Substitutions in an antibody Fv against a MerR family regulator

The surface covered by the starting antibody had a charged stretch of strand and loop, a patch of prolines beside a helix bearing glutamate and tryptophan, and another helical stretch with exposed charges. It belonged to a MerR family transcriptional regulator from Actinomycetes. All structures and outcomes described here were computed, and none was measured in an experiment.

Target sequence: MRIGELAAQAGMTRDTIRFYEKVGLVTGRRLPNGYRDFPPETVVWLQYVRTAQALGFSLAEIARNGEALREAPDTAEALSTLFEEKLRVVDTRIAELTALRAELATRVGTGCPLRPTGRPAGTDAASAPAEANALSRA

Starting Fv: VH: QVQLVQSGAEVKKPGASVKVSCKASGYTFNFFSINWVRQAPGQGLEWMGEISPLYGTTYYDEKFQGRVTMTRDTSISTAYMELSRLRSDDTAVYYCARAAEFFGDSFSYWGQGTTVTVSS VL: DIQMTQSPSFLSASVGDRVTITCRASQSVGNYLAWYQQKPEKAPKRLIYKATSLQSGVPSRFSGSGSGTEFTLTISSLQPEDFATYYCQQTDSVPLTFGQGTKLEIK

Predicted structure:
């Protein structure tokens, strides 16, 4: 298929596919008419790449895993194993962020050691309600 | 283990057809193309064409266009190459070879070859 | 069509020698170049893919270099089992094309 059809079926831009060619994640072949052609399997591979990037895999990880999947006797089982391993990493990070959120929640409204009571000394009418709102950025 | 096992040797007369099979095992058949390469006695390697098993898409070298047909049966992981209107200069060993189309199109594994002899 | 020209067509060398085979493409093929070894009455075996990548199970004495139009296969210390015919192949453009081959014989 041509790069335009590949982009449409994979749900990507042509520029994204060209970038993937430059970094070695996909390859097309040049036909006698000078156009670049991609085998139909390329759609399935690009869907894997898109999913893996959305799940936090680096391009280097995707390239390494793609070679392993190409050589695996059961690609579906090999892919499932890779996702299970990544899921454990993500679950660990969720637990860490959940603990951090809980820590921040216990500190909301208690006054940070670097923050005085909710009213600055010497000011009355200019007191901003915003001082009661700590930064909630995790 | 990746294996490509081809059908046995054949002797044909000029004007006949030959169909060579290539049974794949040890990998996911639908994710790799099968390429066909021939080698005449004492000669180099000549690419004939390829088939993508997923959709059955084929590419042929122009010199075989109209005489070659490449097919597959995904239920038994088998590719086929049929060459019609045989001539004496079609006498060769015919190989099937696996290629990974989305990472590079060179041939990681080869069948054992099928000798086709075309003689009167 | 992209023509692939190997040099030399025939090579005689001794065990332990460093051997170099070159391959030239009539047009740039980037790094889409493979090297194959073929022994008599046997199927070819891929040694190198993408110009420089060693196939799994191939001895490290084999190496590939080059890009574009000029490529080299090197055997750093020739062994008796390396007696064979060697082919380069471009995989950038259809039709895929092979070099004419280099027959390597041991002195």
């Amino acid at each position: 298929m041509r790069i335009g059809e590949l982009a449409a079926q994979a749900g990507m831009t042509r520029d994204t596919i060209r970038f993937y060619e430059k970094v070695g994640l996909v390859t097309g072949r040049r036909l006698p008419n000078g156009y670049r052609d991609f085998p139909p399997e390329t759609v399935v591979w690009l869907q894997y790449v898109r999913t893996a990037q959305a799940l936090g895999f680096s391009l280097a990880e995707i390239a390494r895993n793609g070679e392993a999947l190409r050589e695996a006797p059961d690609t579906a089982e090999a892919l499932s194993t890779l996702f299970e391993e990544k899921l454990r990493v993500v679950d660990t990070r969720i637990a860490e962020l959940t603990a951090l959120r809980a820590e921040l929640a216990t500190r909301v409204g208690t006054g940070c050691p670097l923050r005085p009571t909710g009213r600055p000394a010497g000011t009355d009418a200019a007191s901003a309600p915003a001082e009661a709102n700590a930064l909630s950025r995790a | 283990q990746v294996q490509l096992v081809q059908s046995g040797a054949e002797v044909k007369k000029p004007g006949a057809s030959v169909k060579v099979s290539c049974k794949a095992s040890g990998y996911t058949f639908n994710f790799f193309s099968i390429n066909w390469v021939r080698q005449a006695p004492g000669q180099g390697l000549e690419w004939m064409g390829e088939i993508s098993p997923l959709y059955g898409t084929t590419y042929y070298d122009e010199k075989f266009q109209g005489r070659v047909t490449m097919t597959r049966d995904t239920s038994i992981s088998t590719a086929y190459m049929e060459l019609s209107r045989l001539r004496s200069d079609d006498t060769a060993v015919y190989y099937c070879a696996r290629a990974a189309e989305f990472f590079g199109d060179s041939f990681s594994y080869w069948g054992q070859g099928t000798t086709v002899t075309v003689s009167s | 069509d992209i023509q692939m020209t190997q040099s030399p067509s025939f090579l005689s060398a001794s065990v332990g020698d460093r051997v170099t085979i070159t391959c030239r493409a009539s047009q740039s093929v980037g790094n889409y170049l493979a090297w194959y070894q073929q022994k008599p009455e046997k199927a070819p075996k891929r040694l190198i893919y993408k110009a420089t990548s060693l196939q799994s199970g191939v001895p490290s004495r084999f190496s590939g270099s080059g890009s574009g139009t000029e490529f080299t296969l090197t055997i750093s210390s020739l062994q008796p089992e390396d007696f064979a015919t060697y082919y380069c192949q471009q995989t950038d453009s259809v039709p895929l094309t092979f070099g004419q081959g280099t027959k390597l014989e041991i002195k």

Binder residues carry the prefix H: for the heavy chain or L: for the light chain, and target residues carry none. Numbering runs sequentially along each chain. Each candidate was compared with the parent sequence, meaning the best design up to that point.

The first candidate combined H:N30D, H:L54I and L:D92K. H:N30 had grazed E41, H:L54 had rested against it, and L:D92 had formed salt bridges with R30 and R36, plus a backbone hydrogen bond with R30. Predicted binding was greatly reduced, and the parent sequence was kept. The antibody could not be placed reliably. A lysine facing these arginines would plausibly turn attraction into repulsion, although the other substitutions may have contributed.

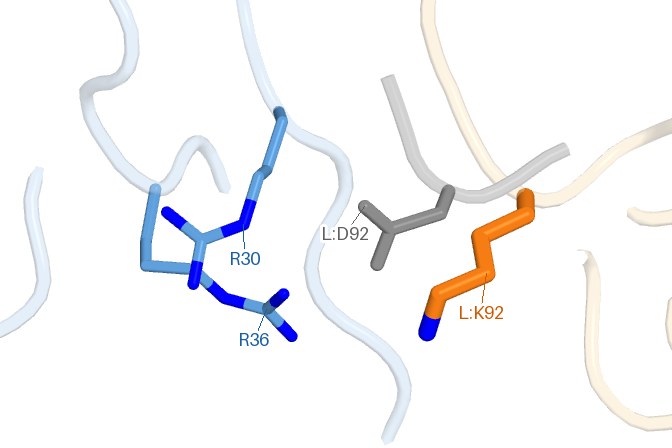
L:D92K beside R30 and R36, with the old side chain gray, the new one orange and target residues blue. These views use one predicted model apiece and draw its polar contacts as dashes; the text follows the consensus of the predictions, so the two can differ.

Next came H:E101F, in the third heavy-chain binding loop (CDR-H3), where the glutamate had only brushed T27. This substitution was predicted to strengthen binding and was carried forward. H:F101 lay against P39 and H:D105 gained a salt bridge with R70, while H:F31 lost contact with T75. Exchanging a poorly used charge for a ring that could cover a proline probably helped.

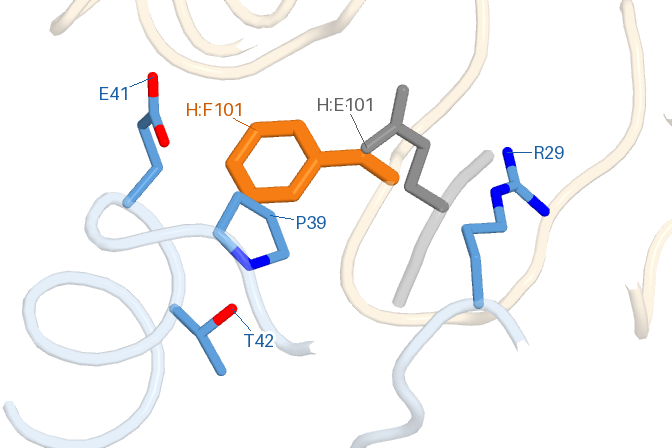
H:E101F with target residues R29, P39, E41 and T42.

H:G104Y, H:Y109I and L:Y49L were then tried together. H:G104 had lightly touched T27 and R29, H:Y109 had skimmed E71 and P73, and the framework residue L:Y49 had leaned on E71. The combination was predicted to weaken binding sharply and was dropped. No dependable pose emerged, so crowding at the former glycine could not be distinguished from the loss of either tyrosine.

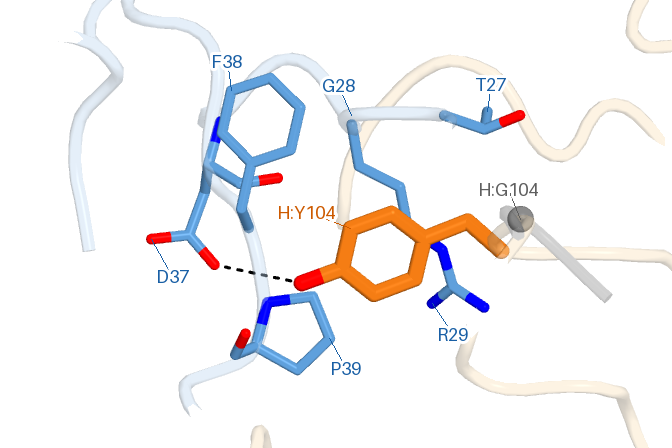
H:G104Y near T27, G28, R29, D37, F38 and P39.

H:S52R replaced a CDR-H2 serine that had sat against E41. Predicted binding was essentially unchanged, so serine stayed. The arginine reached P39 but also approached the positively charged R29, while L:Y49 picked up contact with R70. Added packing and charge repulsion may have cancelled out.

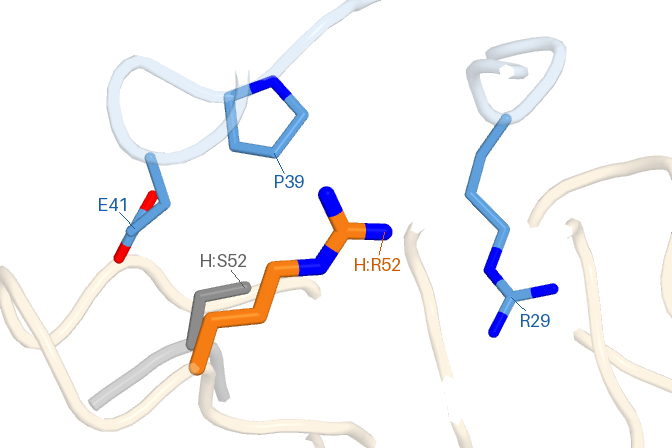
H:S52R alongside R29, P39 and E41.

Another candidate carried H:F32L, H:Y55H and H:F103Q. H:F32 had contacted R70, H:Y55 had covered P40 and E41 with a backbone hydrogen bond to the latter, and H:F103 had nestled among L25, W45, G66 and R70. Predicted binding fell steeply, and none of these was kept. There was no trustworthy pose to inspect. Removing so much aromatic surface at once may have been costly, but no single substitution could be blamed.

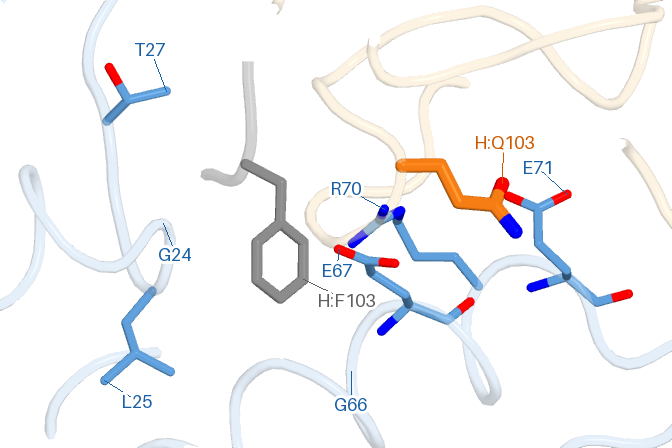
H:F103Q laid onto the parent's pose, near L25, G66, E67 and R70.

The following candidate joined H:E50Y, H:S108D and L:Y49S. H:E50 had formed a salt bridge with R29, H:S108 had just reached E71, and L:Y49 had rested on that same glutamate. Together they were predicted to weaken binding severely, leaving the parent sequence in place. The complex could not be modelled with confidence. Possible causes included losing the salt bridge, placing an acid near E71 and removing the tyrosine ring.

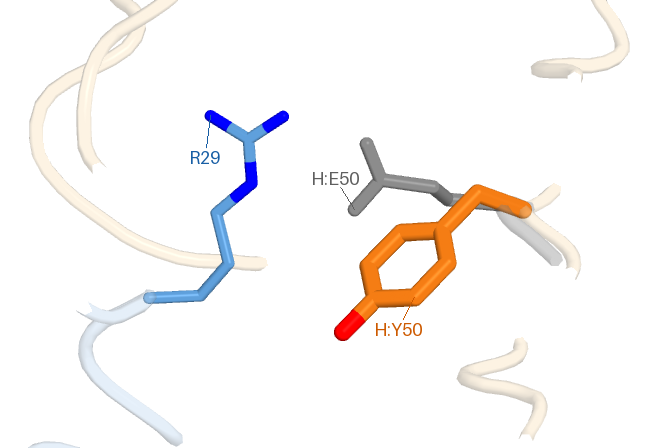
H:E50Y laid onto the parent's pose, beside R29.

H:G104L added a side chain where glycine had made only glancing contact with T27 and R29. It left predicted binding about the same and was not adopted. Leucine settled against both residues, and H:Y59 gained contact with P39. There seemed to be room for leucine, but the extra contacts brought no clear benefit.

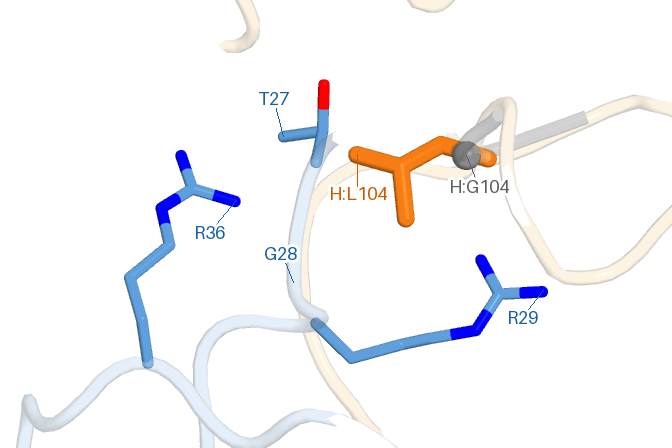
H:G104L with T27, G28, R29 and R36.

H:F103T removed the ring that had lain against L25, W45, G66 and R70. Predicted binding improved, and this candidate became the parent sequence. Threonine itself only grazed T27 and R70, but the backbones of H:G56 and H:T57 gained hydrogen bonds to E41. A smaller residue in CDR-H3 may have let CDR-H2 seat more closely, which would put the benefit away from the substituted site.

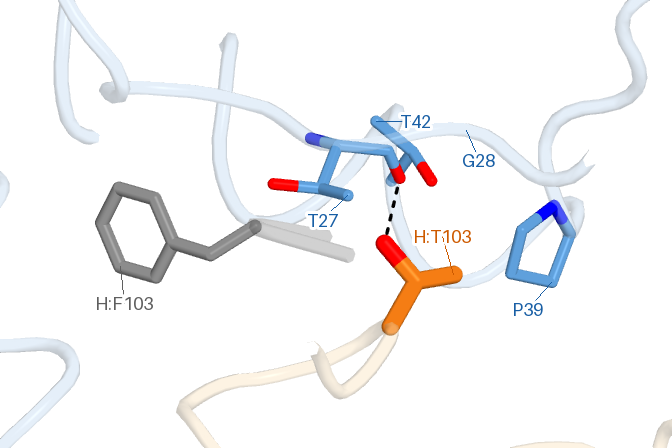
H:F103T, with the old binder laid onto the new pose, near T27, G28, P39 and T42.

H:T103Y then put a ring back in place of the threonine that had skimmed T27 and R70. Predicted binding was reduced, so threonine remained. Tyrosine contacted G28, R29, D37, F38 and P39 and hydrogen-bonded to D37. These contacts did not explain the loss, though threonine's advantage over both phenylalanine and tyrosine suggested that aromatic bulk fitted poorly here.

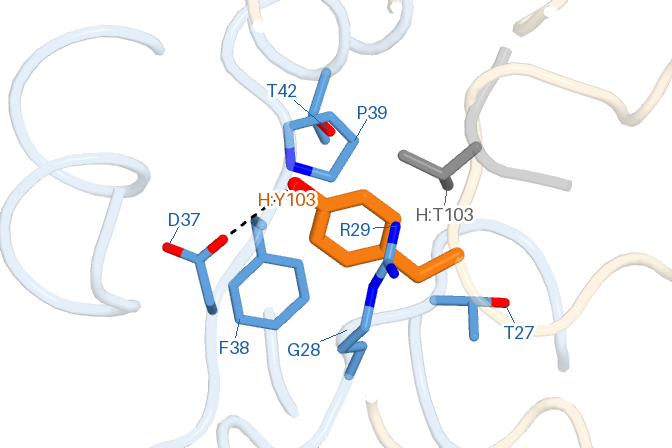
H:T103Y among G28, R29, D37, F38 and P39.

In CDR-L3, L:S93Y replaced a serine that had scarcely reached R30. There was no appreciable change in predicted binding, and the parent sequence stood. Both the tyrosine and its neighbor L:D92 now pressed against R30. That arginine was already engaged by the loop, so further cover perhaps added little.

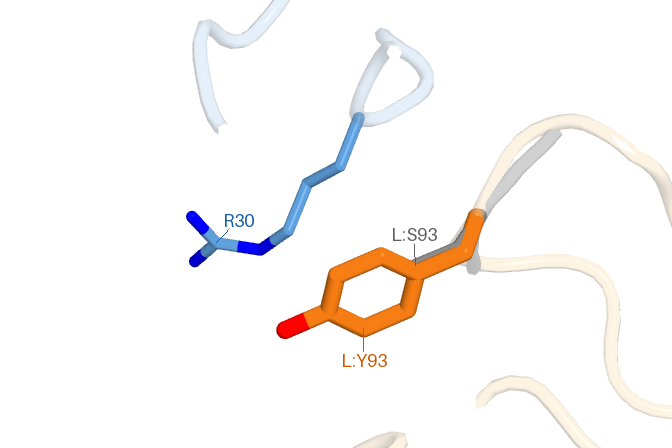
L:S93Y next to R30.

H:G104Y returned, this time alone, at the glycine bordering T27 and R29. It was predicted to weaken binding and was set aside. Tyrosine lay against R29, D37, F38 and P39, hydrogen-bonding to D37 and the F38 backbone. However, H:G56 lost its bond to E41, and H:T57 lost contact with P39 and P40. Unlike leucine, the tyrosine appeared to make its contacts at the expense of CDR-H2.

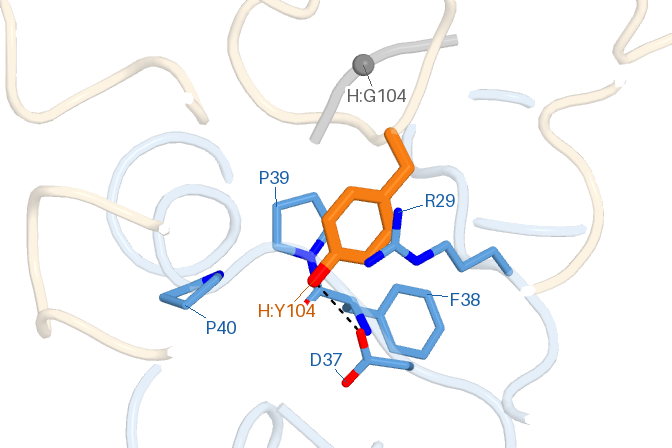
H:G104Y with R29, D37, F38, P39 and P40.

H:F31W enlarged a CDR-H1 residue that had been in faint contact with Y48. Predicted binding held roughly level, and phenylalanine was retained. Tryptophan reached V44, W45 and R70, H:T28 gained hydrogen bonds to T75 and the A72 backbone, and H:R98 formed a salt bridge with E71. Meanwhile H:A100 lost contact with R70, and L:R46 and L:Y49 let go of E71. One set of interactions had apparently been traded for another of similar worth.

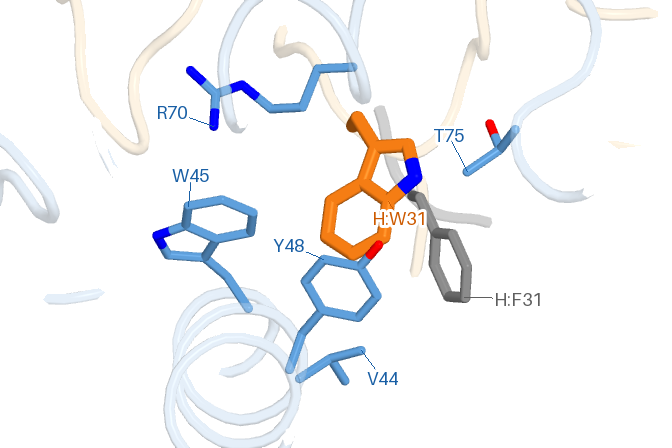
H:F31W near V44, W45, Y48, R70 and T75.

H:F32L was next tried alone, at a phenylalanine that by now only brushed R70. Predicted binding was reduced, and the substitution was discarded. Leucine made fuller contact with R70, but L:Y49 came away from E71. The ring may have helped maintain an arrangement that leucine could not.

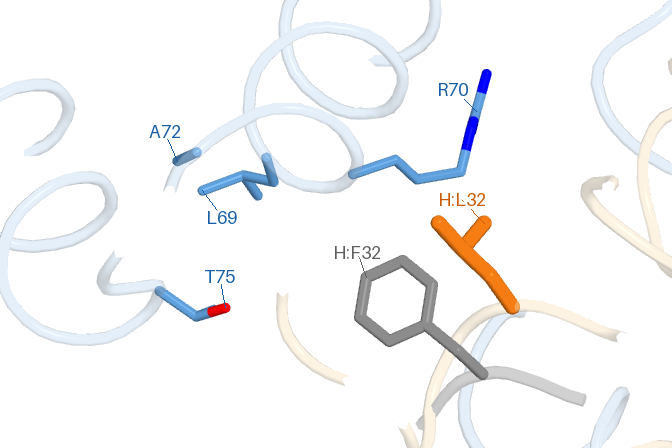
H:F32L beside L69, R70, A72 and T75.

A further candidate combined H:F32Y, L:Y32R and L:V94I. H:F32 had grazed R70, L:Y32 had rested on T27, and L:V94 had contacted R29 and L31 while its backbone bonded to that of R30. The set was predicted to strengthen binding and was kept. H:Y32 lay against T75 and hydrogen-bonded to its side chain and backbone, while H:Y27 gained packing and H:T28 hydrogen bonds with D74. L:R32 still touched T27 and formed a salt bridge with E21, though it sat near the like charge of R36. L:I94 preserved the valine's contacts. The new polar interactions offered a plausible reason, but no substitution's share was isolated.

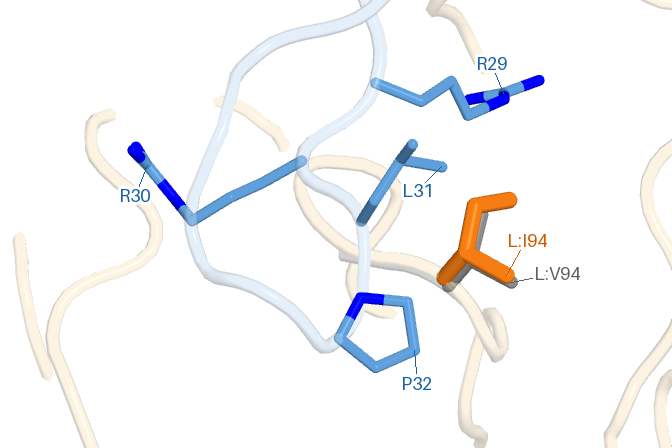
L:V94I with R29, R30, L31 and P32.

That candidate was the best overall, carrying H:F32Y, H:E101F, H:F103T, L:Y32R and L:V94I. Its predicted binding was greatly improved over the start, and its interface was modelled with moderate confidence. Some contacts had shifted along the way: H:F101 now lay against W45, R70 and T75, and H:T103 against P39.

Final Fv: VH: QVQLVQSGAEVKKPGASVKVSCKASGYTFNFYSINWVRQAPGQGLEWMGEISPLYGTTYYDEKFQGRVTMTRDTSISTAYMELSRLRSDDTAVYYCARAAFFTGDSFSYWGQGTTVTVSS VL: DIQMTQSPSFLSASVGDRVTITCRASQSVGNRLAWYQQKPEKAPKRLIYKATSLQSGVPSRFSGSGSGTEFTLTISSLQPEDFATYYCQQTDSIPLTFGQGTKLEIK

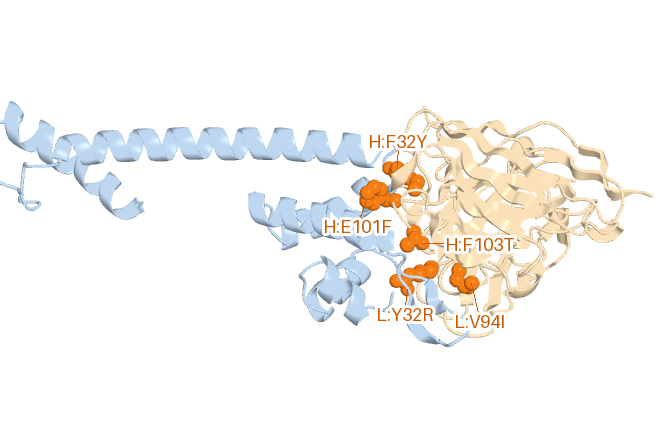
The whole final complex, with the target pale blue, the binder pale orange and side chains that differ from the start as orange spheres.

Taken together, the predictions favored a binder that met the target's strand arginines with acids, H:E50 for R29 and L:D92 for R30 and R36, beside a branched hydrophobic residue at L:94. They also favored keeping H:Y55 against P40 and E41, and L:Y49 against E67 and E71. All these positions were changed only in combinations, so their individual importance remained an inference. The same caution applied to tyrosine at H:32 facing T75 and arginine at L:32 facing E21.

Single substitutions gave firmer support for phenylalanine over glutamate at H:101, a small residue such as threonine at H:103, and an aromatic ring over leucine at H:32. Glycine or leucine served at H:104. The predictions disfavored aromatic bulk at H:103, tyrosine at H:104 and combinations that removed the arginines' acidic partners. Extra contacts alone often brought no predicted gain, and keeping H:G56 and H:T57 seated by P39, P40 and E41 appeared to matter more.